Side chains at the interface between a nanobody and LgrE

The target was linear gramicidin dehydrogenase LgrE, or possibly one domain of it: MADDRPVRLHCFAHSGGASPFQNWTVDVGPGVVPVPVLLPGGERRPGEPRVTTHEALIADLLPHFTDVGREPYVLYGHGLGAMVALCVTRALHEAGLPGPALLAVAAWPPPPAPADLPDTRGATDDELLQRLSSRGGVPLTSDEGVWLRAALPVIRADMELAESLHAALGRPSPAGPLRTPLLVISSQENPLARDSATGDWQAWTQGPIHSRTVPGRHFFSGSHELPRLLGRACRVVRRVEAQPVPVG

The starting nanobody was: QVQLVETGGGLVQPGGSLRLSCTASGFTFSEANMNWVRQAPGKGLEWLSLISPGSTIASYADSVKGRFTISRDNAKNTLYLQMNSLQPDDTAVYFCARLDFSLSGDVVDFKPHWGQGTQVTVSS

Folding the sequences together gives this model.
Amino acid sequence: MADDRPVRLHCFAHSGGASPFQNWTVDVGPGVVPVPVLLPGGERRPGEPRVTTHEALIADLLPHFTDVGREPYVLYGHGLGAMVALCVTRALHEAGLPGPALLAVAAWPPPPAPADLPDTRGATDDELLQRLSSRGGVPLTSDEGVWLRAALPVIRADMELAESLHAALGRPSPAGPLRTPLLVISSQENPLARDSATGDWQAWTQGPIHSRTVPGRHFFSGSHELPRLLGRACRVVRRVEAQPVPVG
Amino acid sequence: QVQLVETGGGLVQPGGSLRLSCTASGFTFSEANMNWVRQAPGKGLEWLSLISPGSTIASYADSVKGRFTISRDNAKNTLYLQMNSLQPDDTAVYFCARLDFSLSGDVVDFKPHWGQGTQVTVSS
């Protein structure tokens, strides 16, 4: 009876939408149900104001997780979605509610210390371009520099939300440290995401950290390997959660 | 199998108007940031306009602001560019582009996808 209950895999896209996960039901395999997490102002919620603060984000999302909490579940996030998933995990921990059995993150470095927070809201477009160019290694005269200028309004909005989430995470938690196991997923063909995704995440949990690398350069492409990996991880979670706990 | 097909180009007199269309397939159009770019003969790529998935963000290069309007119809998987007050230096091949990106801290990872382009010629 307990072994035939599926593990819910709650998926947080960078975009806050469902489209990156549309075809995941097959690839995750048996015993796993992918559940996209939809953000206000995203594709399927376009009539709602976009969330720009940690507090508003948690107020919208947390109730969805109080209803699902008796069964083991897994959170996955990529890009900004990884930060959202971490914030949800911490909010559940602070509320004394059952958290995910595993938090999987991709394509986002662990948050920096609060004293190093950028100020995107106060930056001009030129200042922001210069910061992204120098830190990202993108010459503004290159083709990628053209794309950086083109995407800047959307990038600015994403960075402002990310900064609010980072500021909230930088404050000490009254509930103490997380114990959630982490799965840090790197892309073999994107070297910029590899190093930042692996080494610094231990600061965010006392639980174990596992690392895996998937092929490809982009986490938002139609690759089958990522959902297959996540499906395998969810089935391991189900097996571990079903094991008797030793007396001791 | 991202496919983007531009139509609506042609020959127009200075001061005229054209409406470009771009039909998209092979991806979920309604979740993509979409762009118009152009390349004039012998020149580099010039970005013109971006529209976000829900049309909540629309931006324009200074060279076309006030003359060009980007829009989208997510139900028809179609991107549009309304071009008014066309001048000879608007002569170019016009491309629609899907621009996928994500942030990793301050690092932006881009994956652009291009159409075949449509020629716009502005001359007397």
């Amino acid at each position: 009876m307990a072994d035939d209950r599926p593990v819910r895999l709650h998926c947080f896209a960078h975009s806050g939408g469902a489209s990156p996960f549309q075809n995941w039901t097959v690839d995750v395999g048996p015993g796993v149900v992918p559940v996209p997490v939809l953000l206000p102002g995203g594709e399927r919620r376009p009539g709602e104001p976009r969330v720009t603060t940690h507090e508003a984000l948690i107020a919208d999302l947390l109730p969805h997780f109080t209803d699902v909490g008796r069964e083991p579940y897994v959170l996955y996030g990529h890009g900004l979605g990884a930060m959202v998933a971490l914030c949800v995990t911490r909010a559940l921990h602070e509320a004394g509610l059952p958290g995910p059995a595993l938090l999987a993150v991709a394509a986002w470095p662990p948050p920096p210390a609060p004293a190093d927070l950028p100020d995107t809201r106060g930056a001009t477009d030129d200042e922001l371009l210069q910061r992204l160019s120098s830190r990202g290694g993108v010459p503004l005269t290159s083709d990628e520099g053209v794309w950086l200028r083109a995407a800047l309004p959307v990038i600015r909005a994403d960075m402002e939300l990310a900064e609010s989430l980072h500021a909230a995470l930088g404050r000490p938690s009254p509930a103490g440290p997380l114990r959630t196991p982490l799965l840090v997923i790197s892309s073999q063909e994107n070297p910029l995401a590899r190093d930042s995704a692996t080494g610094d995440w231990q600061a965010w949990t006392q639980g174990p950290i596992h690392s895996r690398t998937v092929p490809g350069r982009h986490f938002f492409s139609g690759s089958h390997e990522l959902p297959r990996l996540l499906g395998r991880a969810c089935r391991v979670v189900r097996r571990v959660e079903a094991q008797p706990v030793p007396v001791g | 199998q991202v496919q983007l097909v531009e139509t609506g180009g042609g020959l127009v007199q200075p001061g005229g108007s054209l409406r470009l269309s771009c039909t998209a397939s092979g991806f979920t159009f309604s979740e993509a940031n979409m762009n118009w770019v152009r390349q004039a003969p012998g020149k580099g790529l010039e970005w013109l306009s971006l529209i976000s998935p829900g049309s909540t963000i629309a931006s324009y290069a200074d060279s076309v602001k006030g003359r060009f309007t980007i829009s989208r119809d997510n139900a028809k998987n179609t991107l549009y560019l309304q071009m008014n007050s066309l001048q000879p230096d608007d002569t170019a091949v016009y491309f629609c582009a899907r621009l996928d990106f994500s942030l990793s801290g301050d690092v932006v990872d881009f994956k652009p996808h291009w159409g075949q382009g449509t020629q716009v010629t502005v001359s007397s």

The site was largely helical. The target's Trp147 lay against the nanobody's framework and its third binding loop, CDR3, which also covered the target's hydrophobic Ala151, Val154 and Ile155 and reached its polar Arg217 and His218. Residues are numbered sequentially along each chain, without an antibody numbering scheme. All structures and effects on binding described here came from computational prediction, not laboratory measurement.

The first step, Asp109→Ser in CDR3, appeared to impair predicted binding. Aspartate had formed a salt bridge with the target's Arg217 and a hydrogen bond with its His218. The shorter, uncharged serine found no lasting partner, which probably explained the loss. The starting sequence remained the working design.

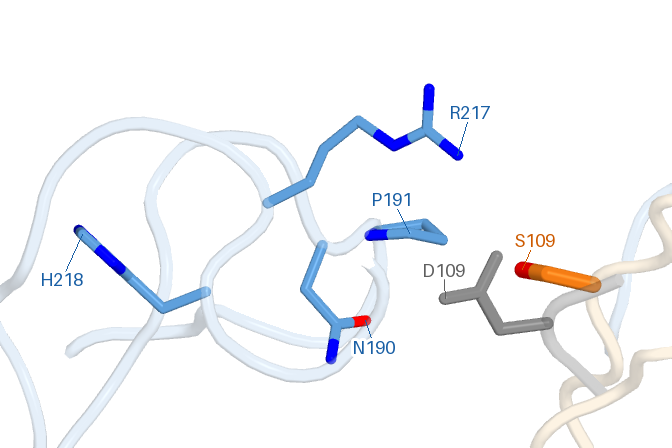
Asp109→Ser beside the target's Arg217 and His218, with the old side chain in gray, the new one in orange and target residues in blue. Each close-up shows one of several predicted models, with close polar atoms joined by dashes; the text follows the consensus of the predictions, so the two can differ.

Val107→Gly, also in CDR3, was predicted to come out ahead of the working design. Valine had rested against the target's Gly136 and Leu192, whereas glycine only grazed Leu192. The binder's Asp106 lost a salt bridge to target Arg131, but its Leu103 gained a backbone hydrogen bond with target Leu80. Removing a branched side chain may have let the loop settle more comfortably, and the glycine was kept.

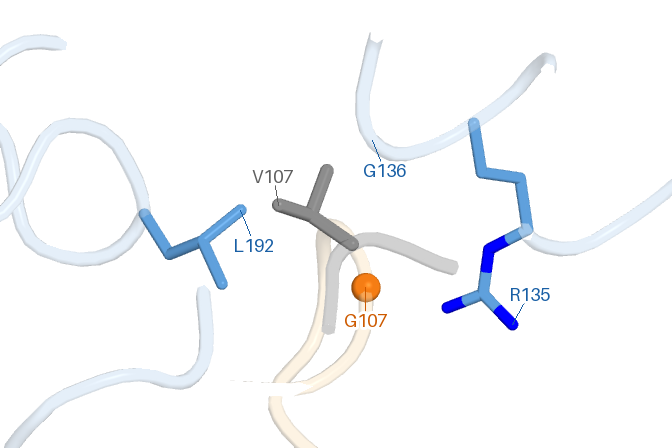
Val107→Gly with the target's Arg135, Gly136 and Leu192.

With Gly107→Asn, the binder was expected to hold the target much less strongly. Asparagine restored packing against target Leu192, but contacts with the target's Ala150, Pro153 and Val154 were lost elsewhere. A larger residue here seemed to buy local contact at the expense of the wider fit, so glycine stayed.

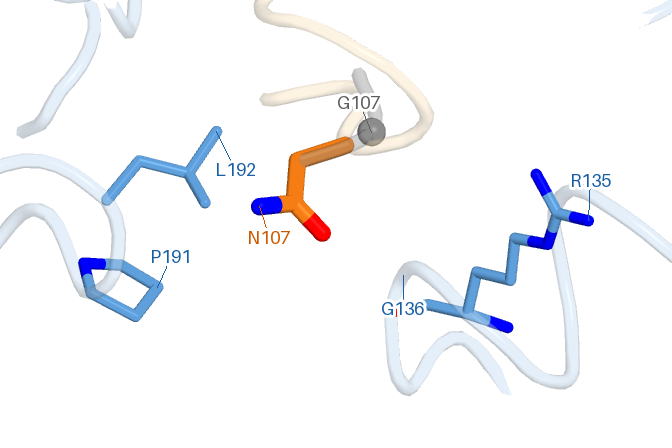
Gly107→Asn near the target's Gly136, Pro191 and Leu192.

Next came Pro112→Phe, which sharply worsened modelled binding. Proline, near the end of CDR3, had been one of several binder residues around target Trp147. The variant could not be placed on the target reliably, so there were no new contacts to interpret. Crowding or a loss of loop rigidity were both plausible, and proline was retained.

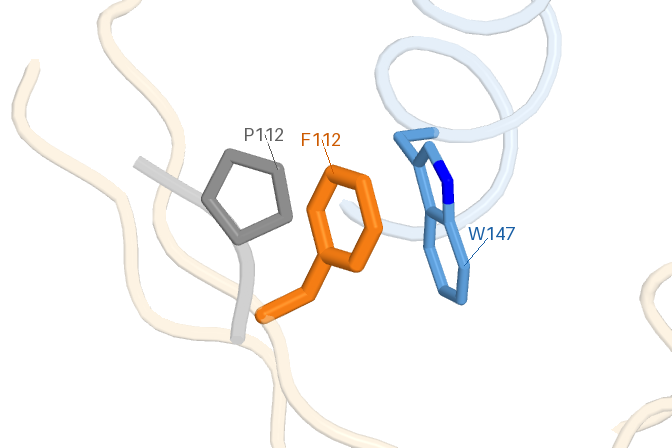
Pro112→Phe with the target's Trp147.

Phe101→Ile in CDR3 appeared to improve computed binding. Isoleucine kept the ring's contacts with the target's Ala151, Val154 and Ile155 while giving up packing against its His14. The binder's Ser104 and Asp109 also gained packing against target Leu192 and His218, respectively. A compact aliphatic side chain perhaps suited this aliphatic patch better, and it joined the working design.

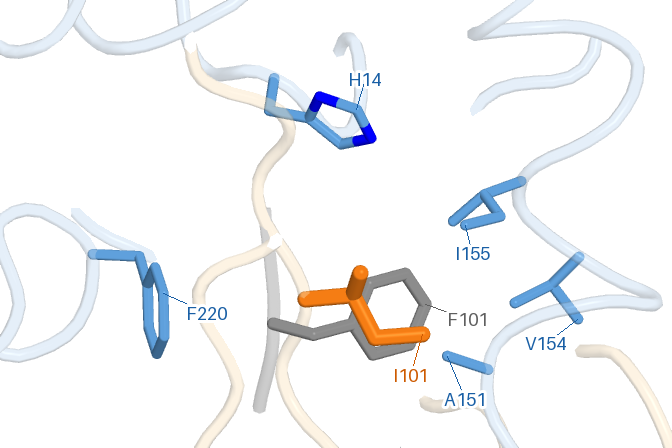
Phe101→Ile among the target's His14, Ala151, Val154 and Ile155.

The prediction put Phe110→Val behind the working design. This CDR3 phenylalanine had lain against the target's Glu144 and Trp147, while valine touched Trp147 and Ala151. Valine thus remained in the interface, but it probably could not replace the broad surface that an aromatic ring offers a tryptophan. The substitution was dropped.

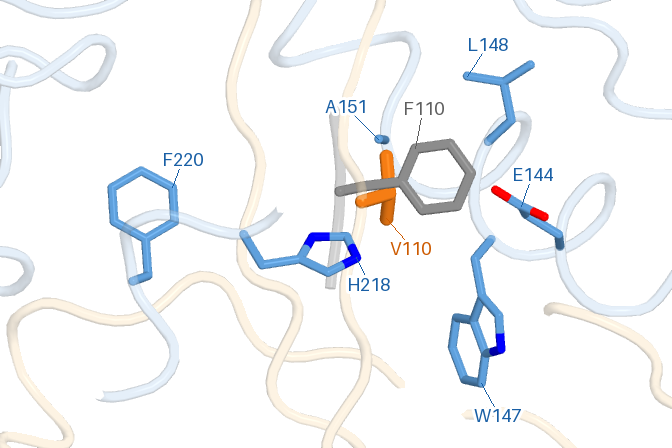
Phe110→Val beside the target's Glu144, Trp147 and Ala151.

A binder carrying Leu99→Val was predicted to bind less strongly. From its place early in CDR3, leucine had spanned the target's Trp147, Ala150 and Ala151. Valine, one carbon shorter, reached only the tryptophan. New contacts between framework Leu45 and target Asp143 apparently did not make up for the lost reach, and leucine stayed.

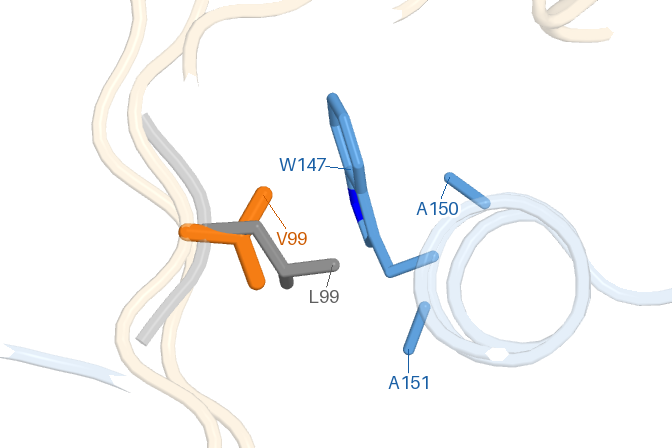
Leu99→Val with the target's Trp147, Ala150 and Ala151.

The next step was Gly107→Ala, which left modelled binding about where it was. The added methyl group met target Leu192, while other contacts slipped, including the backbone hydrogen bond between binder Leu103 and target Leu80. Taken with valine and asparagine, this suggested that the position had room for a methyl group but little more. The working design kept glycine.

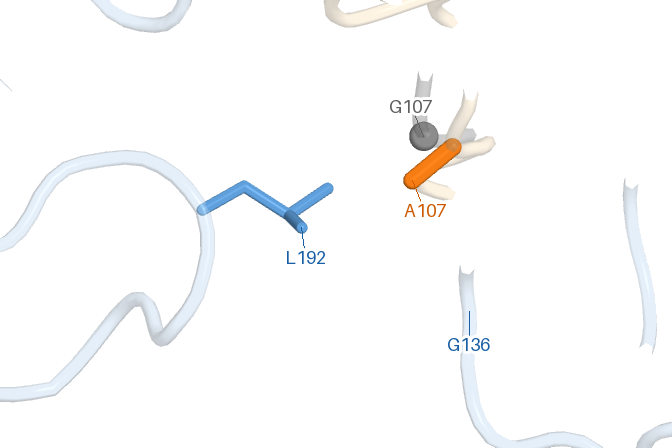
Gly107→Ala near the target's Gly136 and Leu192.

Leu103→Thr appeared to impair predicted binding severely. In the middle of CDR3, leucine had nestled against the target's Trp108, Asp158 and Met159 while its backbone bonded to Leu80. Threonine lost all of these and hydrogen-bonded to target His14 instead, and the nanobody shifted on the target. Leucine, which was retained, seemed to be an anchor that a short polar residue could not replace.

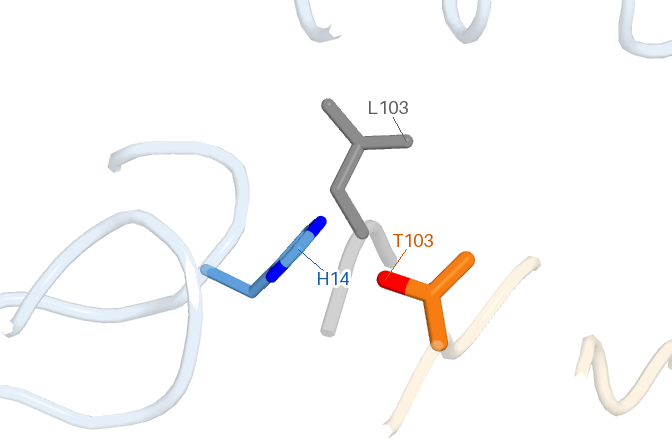
Leu103→Thr beside the target's His14, with the old binder laid onto the new pose.

Leu99→Lys was expected to fall far behind the working design, and it was set aside. No dependable model of the complex emerged, so the cause could only be inferred. Leucine's partners on the target, Trp147, Ala150 and Ala151, formed a nonpolar surface where burying a charge would probably be costly.

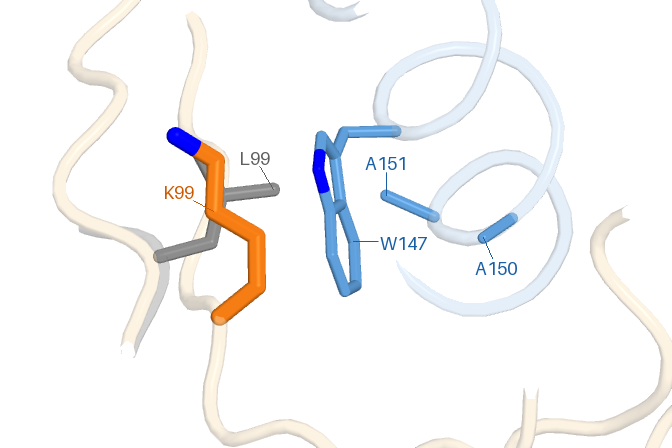
Leu99→Lys with the target's Trp147, Ala150 and Ala151.

When Asp109→Ser was applied to the binder now carrying Gly107 and Ile101, the computed binding was again weaker. Here aspartate had hydrogen-bonded to the target's Asn190 and His218 and touched its Phe220, while serine held no consistent contact. The salt bridge from binder Asp106 to target Arg135 also disappeared. Aspartate stayed, and the bond to His218, present in both backgrounds, looked like part of its value.

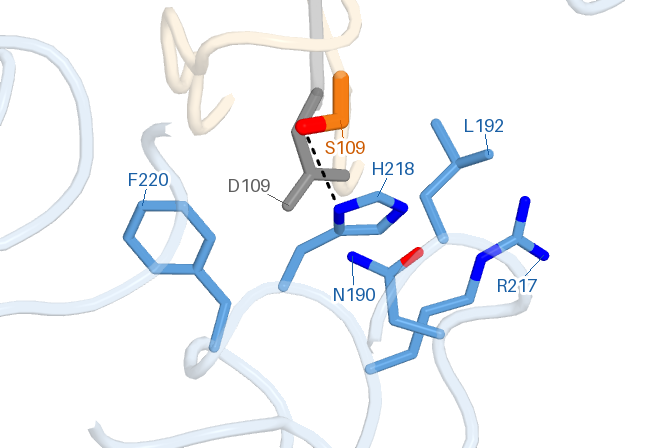
Asp109→Ser among the target's Asn190, Arg217, His218 and Phe220.

Then came Val108→Tyr in CDR3, which greatly worsened predicted binding. Valine had fitted among the target's Leu132, Leu148 and Ile155, but tyrosine kept only Ile155. The binder's Leu50 and Ser59, in CDR2, also lost their contacts with target Val154 and Pro153. The large, polar-tipped ring was probably a poor match for this hydrophobic niche, and valine remained.

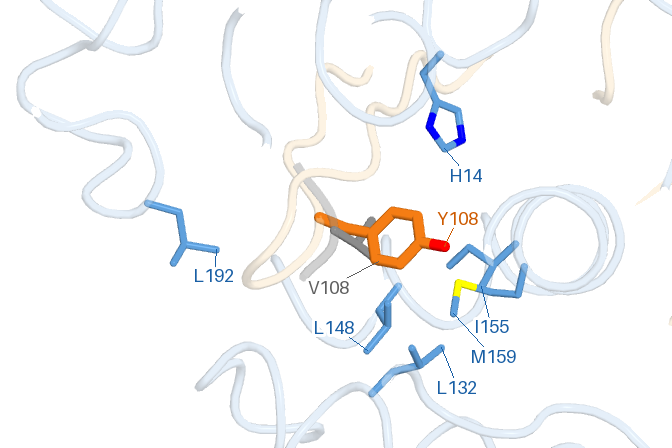
Val108→Tyr with the target's Leu132, Leu148 and Ile155.

Glu31→Gly in CDR1 appeared to strengthen binding in the model. Glutamate had made a salt bridge with target Arg44, but it also sat close to the negatively charged target Glu43. Glycine merely brushed the target's Ser19 and Glu43, and binder Thr56 gained a hydrogen bond to the backbone of target Gly41. Relief of repulsion, together with that new bond, may have outweighed the lost salt bridge. The substitution was carried forward.

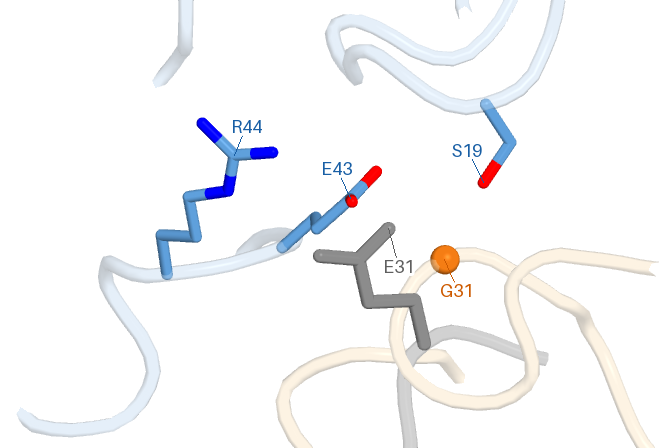
Glu31→Gly beside the target's Ser19, Glu43 and Arg44.

Phe27→Gln, also in CDR1, was predicted to trail the working design and was not kept. Glutamine made fuller contact with target Gln22 than phenylalanine had, but the neighboring binder Thr28 lost its hydrogen bonds to that same residue. Other hydrogen bonds formed elsewhere, so the contacts did not clearly explain the result.

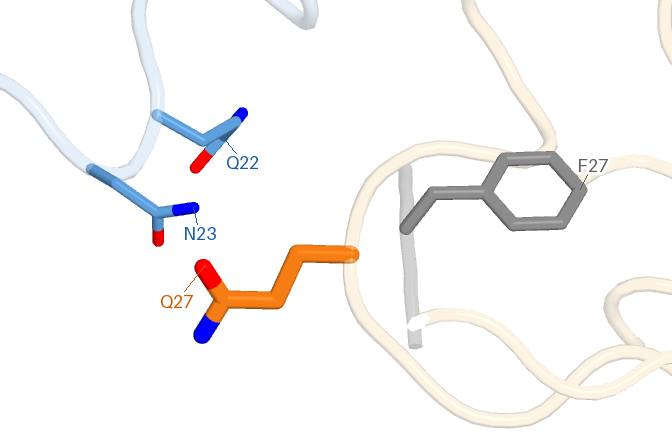
Phe27→Gln near the target's Gln22 and Asn23.

The best design combined Glu31→Gly, Phe101→Ile and Val107→Gly. Its interface was modelled with confidence, and its predicted binding was far better than that of the starting nanobody.

Its sequence was: QVQLVETGGGLVQPGGSLRLSCTASGFTFSGANMNWVRQAPGKGLEWLSLISPGSTIASYADSVKGRFTISRDNAKNTLYLQMNSLQPDDTAVYFCARLDISLSGDGVDFKPHWGQGTQVTVSS

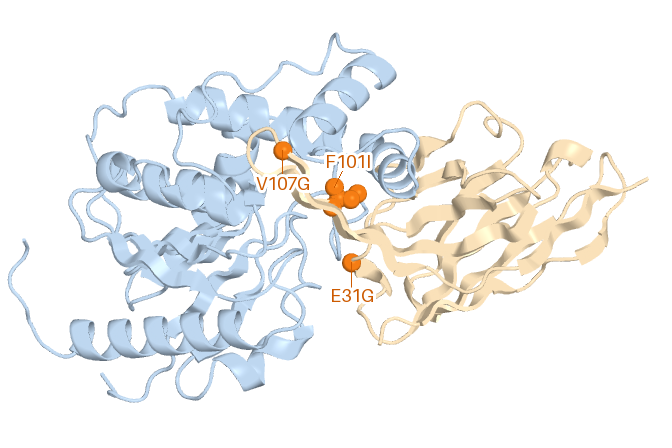
The whole final complex, with the target in pale blue, the binder in pale orange and the positions that differ from the start as orange spheres.

The predictions favored a binder that surrounded the target's Trp147 and covered the adjoining helix with closely fitted hydrophobic side chains. On the binder, that meant leucine at 99, isoleucine at 101, valine at 108, phenylalanine at 110 and proline at 112, alongside the unvaried framework residues Val37, Leu45 and Trp114. Binder Leu103 appeared to provide another anchor, against the target's Trp108 and Met159, and Asp109 supplied a polar link to target His218.

Elsewhere the predictions favored small residues: glycine or alanine at binder position 107, and glycine over glutamate at 31, next to the target's Glu43. They weighed against shortening the side chains at 99, 103 and 110, putting lysine at 99, placing aromatic rings at 108 or 112, and trading Asp109 for serine or Phe27 for glutamine.